Scientist: The target is the bacterial small ribosomal subunit protein bS20: MPNHKSAEKRERQNKIRNAVNTSNRTRLRSQIRSLRSVIAAGNASEAQTVLSQTVSIIDKAVQKGVLHRNTAARHKARLTVRVNAIAAK

The starting binder is a 124-residue nanobody: QVQLVESVGGLVQPGDSLRLSCAASGPGSIAYIMAWFRQVPGKEREFVSHIVFDGNADYADSVEGRFTISRDSAKRTVYLQMNTLAPEDTAAYYCAALRFLFGDLSRPSDYESWGQGTLVTVSS

Computed backbone of the complex, before any changes:
Amino acid sequence: MPNHKSAEKRERQNKIRNAVNTSNRTRLRSQIRSLRSVIAAGNASEAQTVLSQTVSIIDKAVQKGVLHRNTAARHKARLTVRVNAIAAK
Amino acid sequence: QVQLVESVGGLVQPGDSLRLSCAASGPGSIAYIMAWFRQVPGKEREFVSHIVFDGNADYADSVEGRFTISRDSAKRTVYLQMNTLAPEDTAAYYCAALRFLFGDLSRPSDYESWGQGTLVTVSS
């Protein structure tokens, strides 16, 4: 049985890690909302930058099993169309 | 890389409150996860709190209930409200920024951009 201090440290680190991992889906949603905010503001240059970041993260989310492929495709398609629309103006 | 500028810290007494701010600028800064860390000389940087765009936040156990992180997306600014300050809270406080990363956000080595730090001193 590990000593009291070692067990407490491992337990605290596990709690922190579990809380962060549980929030990965919420953080992905937050990322997508940040892009929607930039699109709504009409800043085409920043929207293109944030879109590139968001697409990469969505693809990683599918790879890691955080997001279903079909949901990811819908997010990417819709967001790309909206960014292109403000860039064309 | 985003640029981060912290507000001036201060010298306060035990039980006082202080509010720090950190302004972020640069391409894509609105999408960054923002965090506060602190460091006592001779020790490693310690996680304090982080916040994502829509306001979801986490805290280190040592500050939970006393510190509150918040953000203003329009100003690209994150705040740390520090209540019930104690001498143990004396440290250099650093704002940090990270593009989205799956996993643990409490490790300083994962953060891409850092402010210069601001000193908070709580007299003993």

Where do they meet?

Colleague: On a helical surface of the target. Every structure here is modeled, so read each effect on binding as a prediction rather than a measurement. Numbering is sequential along each chain, with no antibody scheme.

The binder's CDR1 loop lies against the target's Val38, Glu46 and Val50, while framework Arg76 forms a salt bridge with that glutamate. CDR2 covers target residues from Thr26 to Ser37. CDR3 meets the target's Asn24, Arg27 and Gln53, along with nonpolar Leu28, Ile57, Ala61 and Val66 and positively charged Lys60 and Lys64. Each step is compared with the best design so far, which we call the reference.

Scientist: The first substitution is Phe53 to Leu, in the binder's CDR2. How does it fare?

Colleague: It gives a large predicted loss. Phe53 rests against the target's Arg33, Ser34 and Ser37 and has a backbone hydrogen bond with Ser30. Leucine is still hydrophobic, but may cover that stretch of helix less well than a broad ring. The variant has no reliable bound structure, so its contacts are unknown.

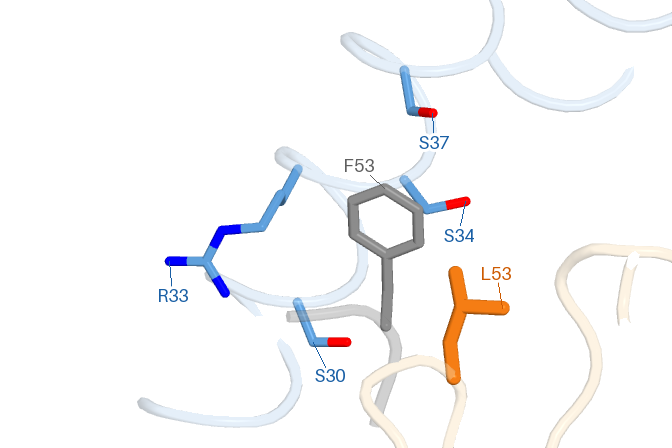
Binder Phe53 to Leu, with the old side chain in gray, the new one in orange, and target Ser30, Arg33, Ser34 and Ser37 in blue. Throughout, dashed lines are the polar contacts of just the one model drawn; the text follows the consensus of the predictions, so the two can differ.

Scientist: What about Phe100 to Arg, in CDR3?

Colleague: That is expected to be a much weaker binder. Phe100 sits among the target's Arg27, Leu28 and Ile57. Where the arginine ends up is uncertain, but a positive charge probably suits neither the two nonpolar side chains nor the like charge of Arg27.

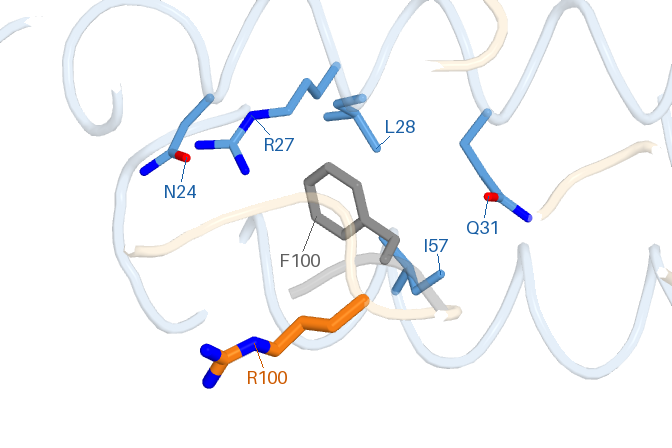
Binder Phe100 to Arg, shown with target Arg27, Leu28 and Ile57.

Scientist: And Ile33 to Gln in CDR1, together with Leu105 to Trp in CDR3?

Colleague: The pair comes out far behind in the prediction. In the reference, Leu105 leans on the target's Arg27, which Ile33 only grazes. Tryptophan could crowd that arginine, or polar glutamine could disturb the binder's own packing. With both changed and no dependable placement of the variant, the cause stays open.

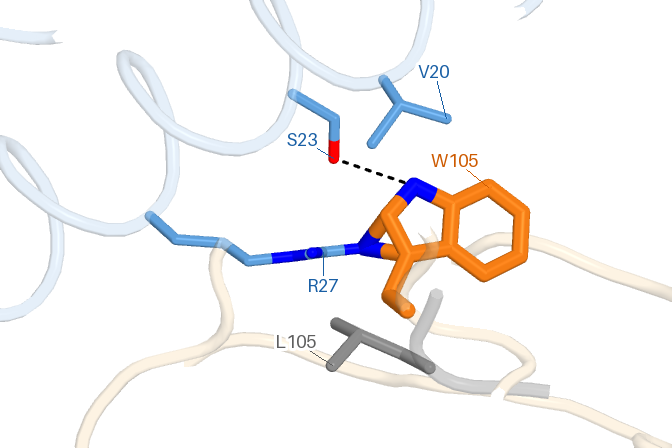
Binder Leu105 to Trp beside target Val20, Ser23 and Arg27.

Scientist: The next step combines Ile30 to Leu in CDR1 with Phe100 to Tyr. What happens?

Colleague: A large predicted loss, although both substitutions are conservative. Ile30 touches the target's Val38, and leucine branches differently. Tyrosine adds a hydroxyl that may lack a partner near the target's Leu28 and Ile57. Either could matter, and the modeled complex is too uncertain to tell which.

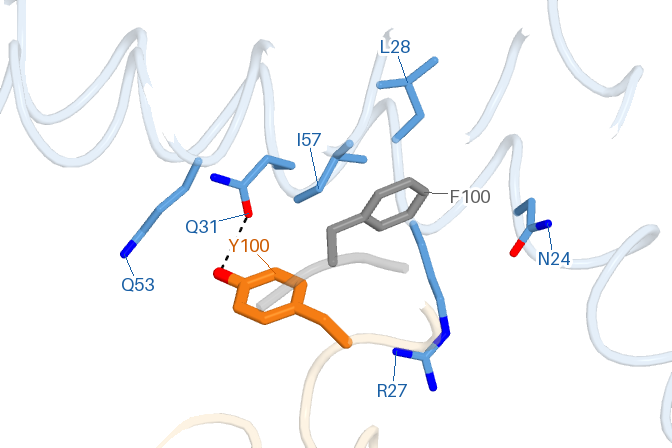
Binder Phe100 to Tyr among target Arg27, Leu28, Gln31 and Ile57.

Scientist: How about Ile30 to Gly, with Val52 to Asp in CDR2?

Colleague: This variant is expected to be a far weaker binder, and it has no clear position on the target. Glycine removes the side chain that meets the target's Val38. Val52 lies against the target's Arg27 and Ser30, and although aspartate could in principle pair with arginine, partly burying its charge may cost more than it returns.

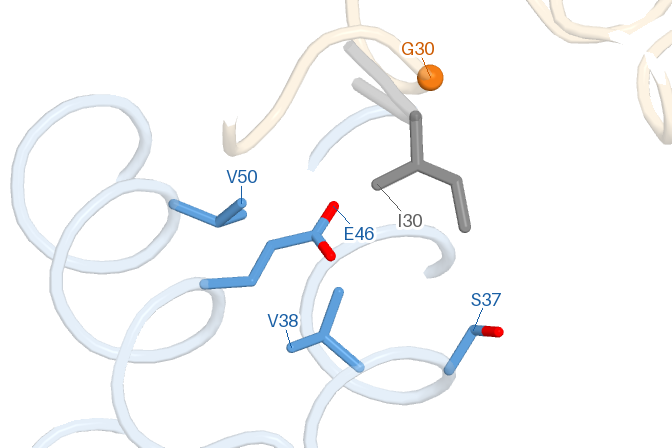
Binder Ile30 to Gly near target Ser37, Val38, Glu46 and Val50.

Scientist: What comes of Gly26 to Pro and Tyr32 to Ala, both in CDR1?

Colleague: Together they fall far behind in the prediction. Gly26 has no consistent contact with the target, and Tyr32 merely brushes the target's Gln53, so the contacts don't explain it. The variant cannot be placed reliably, perhaps because restricting the backbone or removing the ring alters the loop's shape.

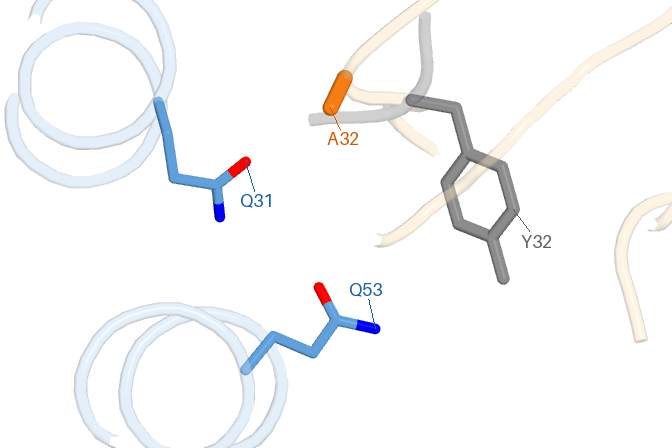
Binder Tyr32 to Ala, with target Gln31 and Gln53.

Scientist: Then there is Gly28 to Phe in CDR1, alongside Leu105 to Ile.

Colleague: The predicted loss is large. Gly28 has a backbone hydrogen bond with the target's Glu46, and a bulky ring may not fit where the loop approaches so closely. Isoleucine could also sit differently from leucine against the target's Arg27. There is no trustworthy structure to separate those possibilities.

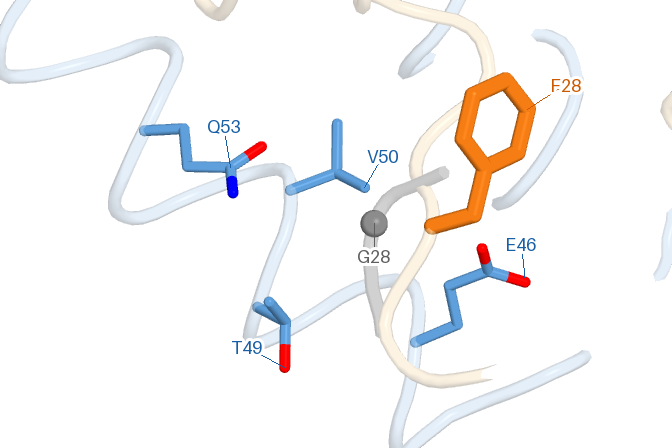
Binder Gly28 to Phe alongside target Glu46, Thr49, Val50 and Gln53.

Scientist: What about Asn56 to His in CDR2, with Phe100 to Val?

Colleague: That pair comes out ahead in the prediction and becomes the reference. His56 touches the target's Thr26, as asparagine does. Val100 keeps the target's Arg27 and Ile57 as neighbors and exchanges Leu28 for Gln31. The binder's Phe102 also gains contact with target Ile57.

A compact nonpolar residue at 100 may give that nearby ring room to settle, without arginine's charge or tyrosine's bulk. Histidine may contribute too, though, and neither substitution can take the credit alone.

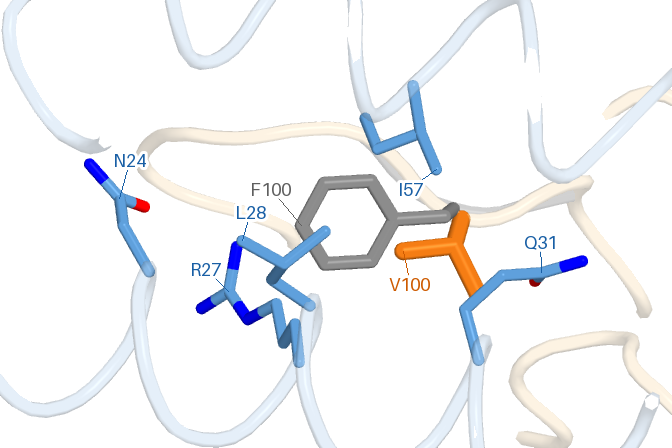
Binder Phe100 to Val among target Arg27, Leu28, Gln31 and Ile57.

Scientist: With His56 and Val100 carried forward, what does Ala57 to Thr in CDR2 do?

Colleague: It brings a large predicted loss and leaves the binding arrangement unresolved. The binder's Ala57 makes no regular contact with the target, so the interface offers no direct explanation. A larger, branched side chain might shift CDR2 from within.

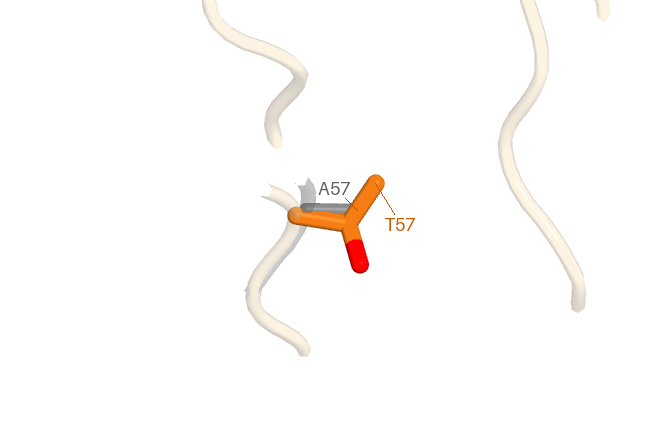
Binder Ala57 to Thr, with no target residue near enough to draw.

Scientist: And Pro27 to Lys with Ala31 to Val, in CDR1?

Colleague: Expect a much weaker binder. Pro27 lightly touches the target's Thr49 and Gln53, while Ala31 sits against target Val50. Losing proline may loosen the loop, and valine may be too large for alanine's space. Both are inferences, since the variant's contacts cannot be read with confidence.

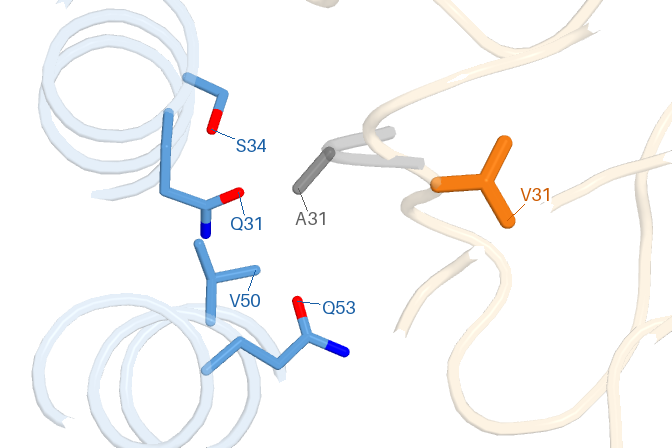
Binder Ala31 to Val near target Gln31, Ser34, Val50 and Gln53.

Scientist: How do Phe102 to Thr and Gly103 to Phe fare together in CDR3?

Colleague: They come out far behind in the prediction, with no well-defined complex. Phe102 spans the target's Asn24, Ile57, Lys60, Ala61 and Lys64, and Gly103 has a backbone hydrogen bond with target Arg27. Threonine probably cannot fill the ring's space, and a ring one position along may distort the backbone instead of replacing it.

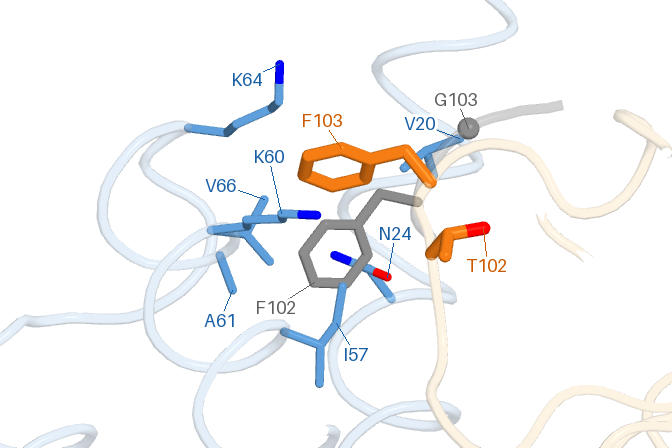
Binder Phe102 to Thr and Gly103 to Phe, with target Asn24, Ile57, Lys60, Ala61 and Lys64.

Scientist: What about Leu101 to Pro, in the same loop?

Colleague: That is a large predicted loss. Leu101 engages the target through a backbone hydrogen bond with Arg27. Proline restricts backbone angles and has no amide hydrogen, so it may upset the geometry of that bond, although the variant's actual arrangement is uncertain.

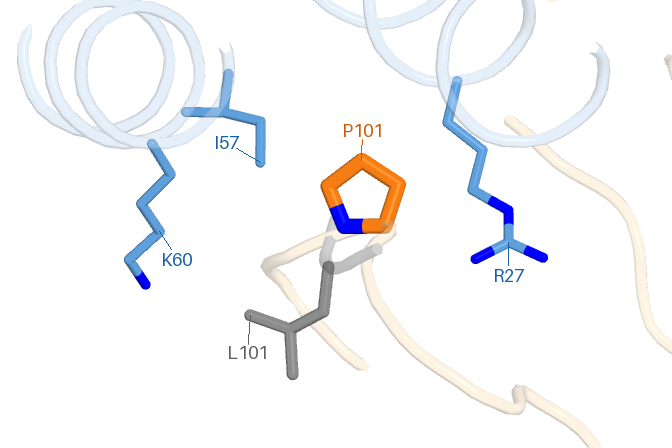
Binder Leu101 to Pro beside target Arg27, Ile57 and Lys60.

Scientist: And Leu101 to Asp?

Colleague: That is a predicted gain, so Asp101 joins His56 and Val100 in the reference. The backbone hydrogen bond with the target's Arg27 remains, and the new carboxylate forms a salt bridge with target Lys60. As this is a single substitution, the gain belongs to it, most likely because it adds a complementary charge while preserving the backbone contact.

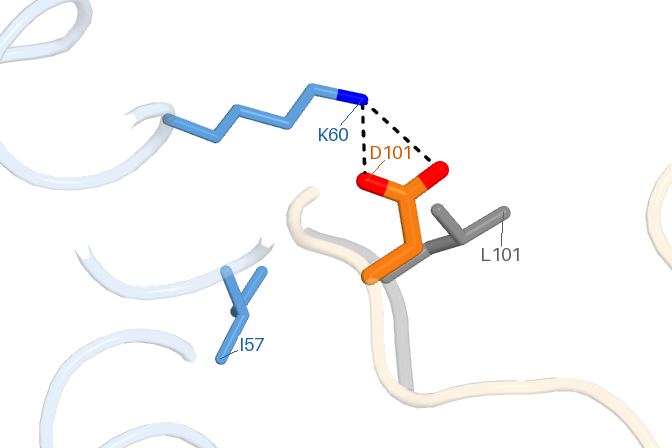
Binder Leu101 to Asp beside target Ile57 and Lys60.

Scientist: From that reference, the next step is Pro27 to Ile with Asp101 to Asn. What follows?

Colleague: The variant is expected to be a much weaker binder, and its placement is unclear. Asparagine resembles aspartate in shape but lacks the charge for a salt bridge with the target's Lys60. That fits a role for the charge without proving it, because replacing Pro27, at the fringe of the target's Thr49 and Gln53, could also unsettle CDR1.

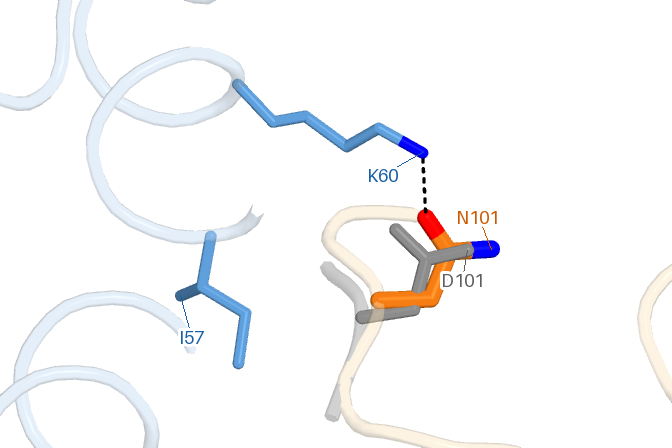
Binder Asp101 to Asn, shown with target Ile57 and Lys60.

Scientist: What does Ile30 to Gly do by itself?

Colleague: It produces a large predicted loss, with no reliable bound arrangement. Unlike the earlier pairing with Val52 to Asp, this step isolates position 30. Removing isoleucine takes away the hydrophobic contact with the target's Val38 and adds backbone freedom, and both plausibly hurt.

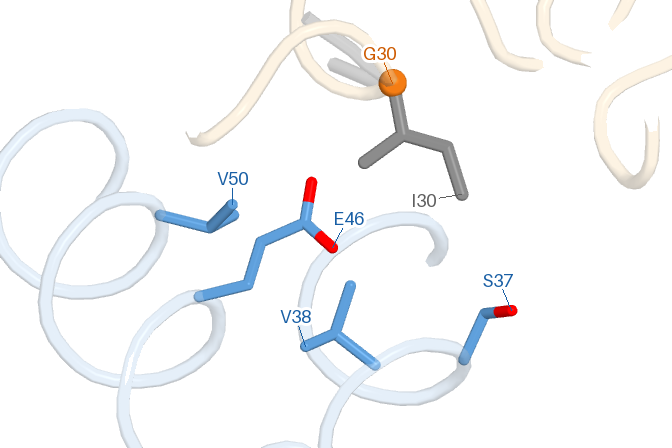
Binder Ile30 to Gly, with target Ser37, Val38, Glu46 and Val50.

Scientist: How about Phe53 to Gln?

Colleague: In the prediction it comes out far behind. The glutamine keeps the backbone hydrogen bond with the target's Ser30 and still touches Ser34, but the contacts with Arg33 and Ser37 are gone. Together with the leucine result, that suggests the ring's broad surface matters, and that the backbone bond cannot make up for it.

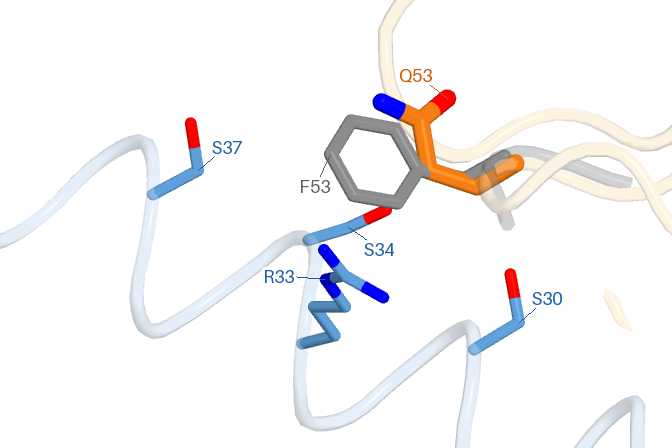
Binder Phe53 to Gln alongside target Ser30, Arg33, Ser34 and Ser37.

Scientist: And Phe102 to Asn?

Colleague: The predicted loss is large. In this reference, Phe102 contacts the target's Asn24, Leu28, Ile57, Lys60, Ala61 and Lys64. The nonpolar residues and the hydrocarbon stems of the lysines make a natural setting for a ring. A small polar amide probably leaves it underfilled, though no dependable structure confirms that.

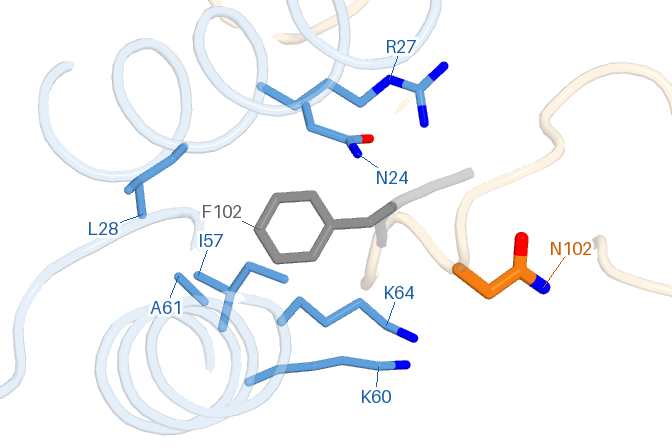
Binder Phe102 to Asn among target Asn24, Leu28, Ile57, Lys60, Ala61 and Lys64.

Scientist: What happens with Gly28 to Ser and Phe53 to Ser?

Colleague: A far weaker binder is expected, with no settled position on the target. Gly28 now only skims the target's Glu46, Thr49, Val50 and Gln53. Serine at 53 gives up the ring that covers target Arg33, Ser34 and Ser37, which fits the other losses at that position, but Ser28 could contribute as well.

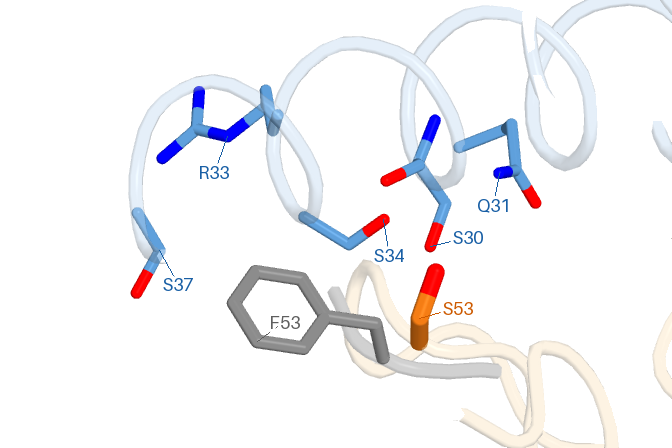
Binder Phe53 to Ser near target Ser30, Arg33, Ser34 and Ser37.

Scientist: Which design is best overall?

Colleague: The one carrying Asn56 to His, Phe100 to Val and Leu101 to Asp. It shows a large predicted gain over the start, and its interface is modeled with confidence. Its sequence is: QVQLVESVGGLVQPGDSLRLSCAASGPGSIAYIMAWFRQVPGKEREFVSHIVFDGHADYADSVEGRFTISRDSAKRTVYLQMNTLAPEDTAAYYCAALRVDFGDLSRPSDYESWGQGTLVTVSS

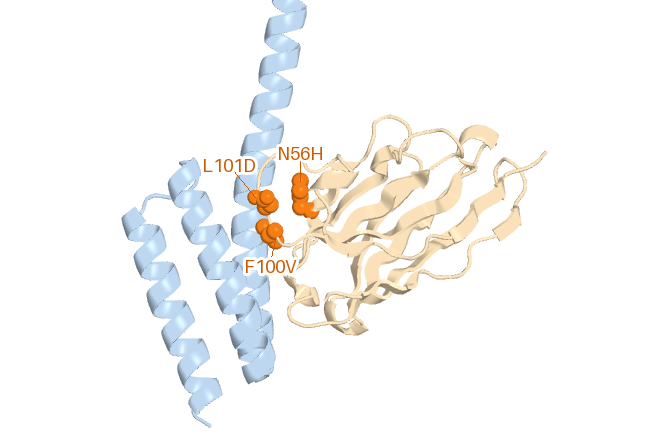
The whole final complex, with the target in pale blue, the binder in pale orange, and the side chains that differ from the start as orange spheres.

Scientist: So what does this target want from a binder?

Colleague: The predictions favor aromatic rings at two binder positions: Phe53 across the target's Arg33, Ser34 and Ser37, and Phe102 in the patch around target Leu28, Ile57 and Ala61. They also favor hydrophobic Ile30 against target Val38. Compact Val100 and His56 are favored as a pair.

Charges do well where they have a partner. The binder's Asp101 pairs with target Lys60, and the final model also joins binder Asp54 to target Arg29 and Arg33, and binder Arg76 to target Glu46, though no step tests those two positions. Backbone hydrogen bonds tie CDR2 to the target's Ser30 and CDR3 to its Asn24 and Arg27.

In the binder, the predictions argue against smaller or polar replacements for either ring, glycine at 30, threonine at 57, arginine at 100 and proline at 101. More tentatively, since the evidence comes from paired substitutions, they favor keeping Gly28, Ala31 and Gly103 small, Pro27 rigid, and Val52 and Leu105 as they are.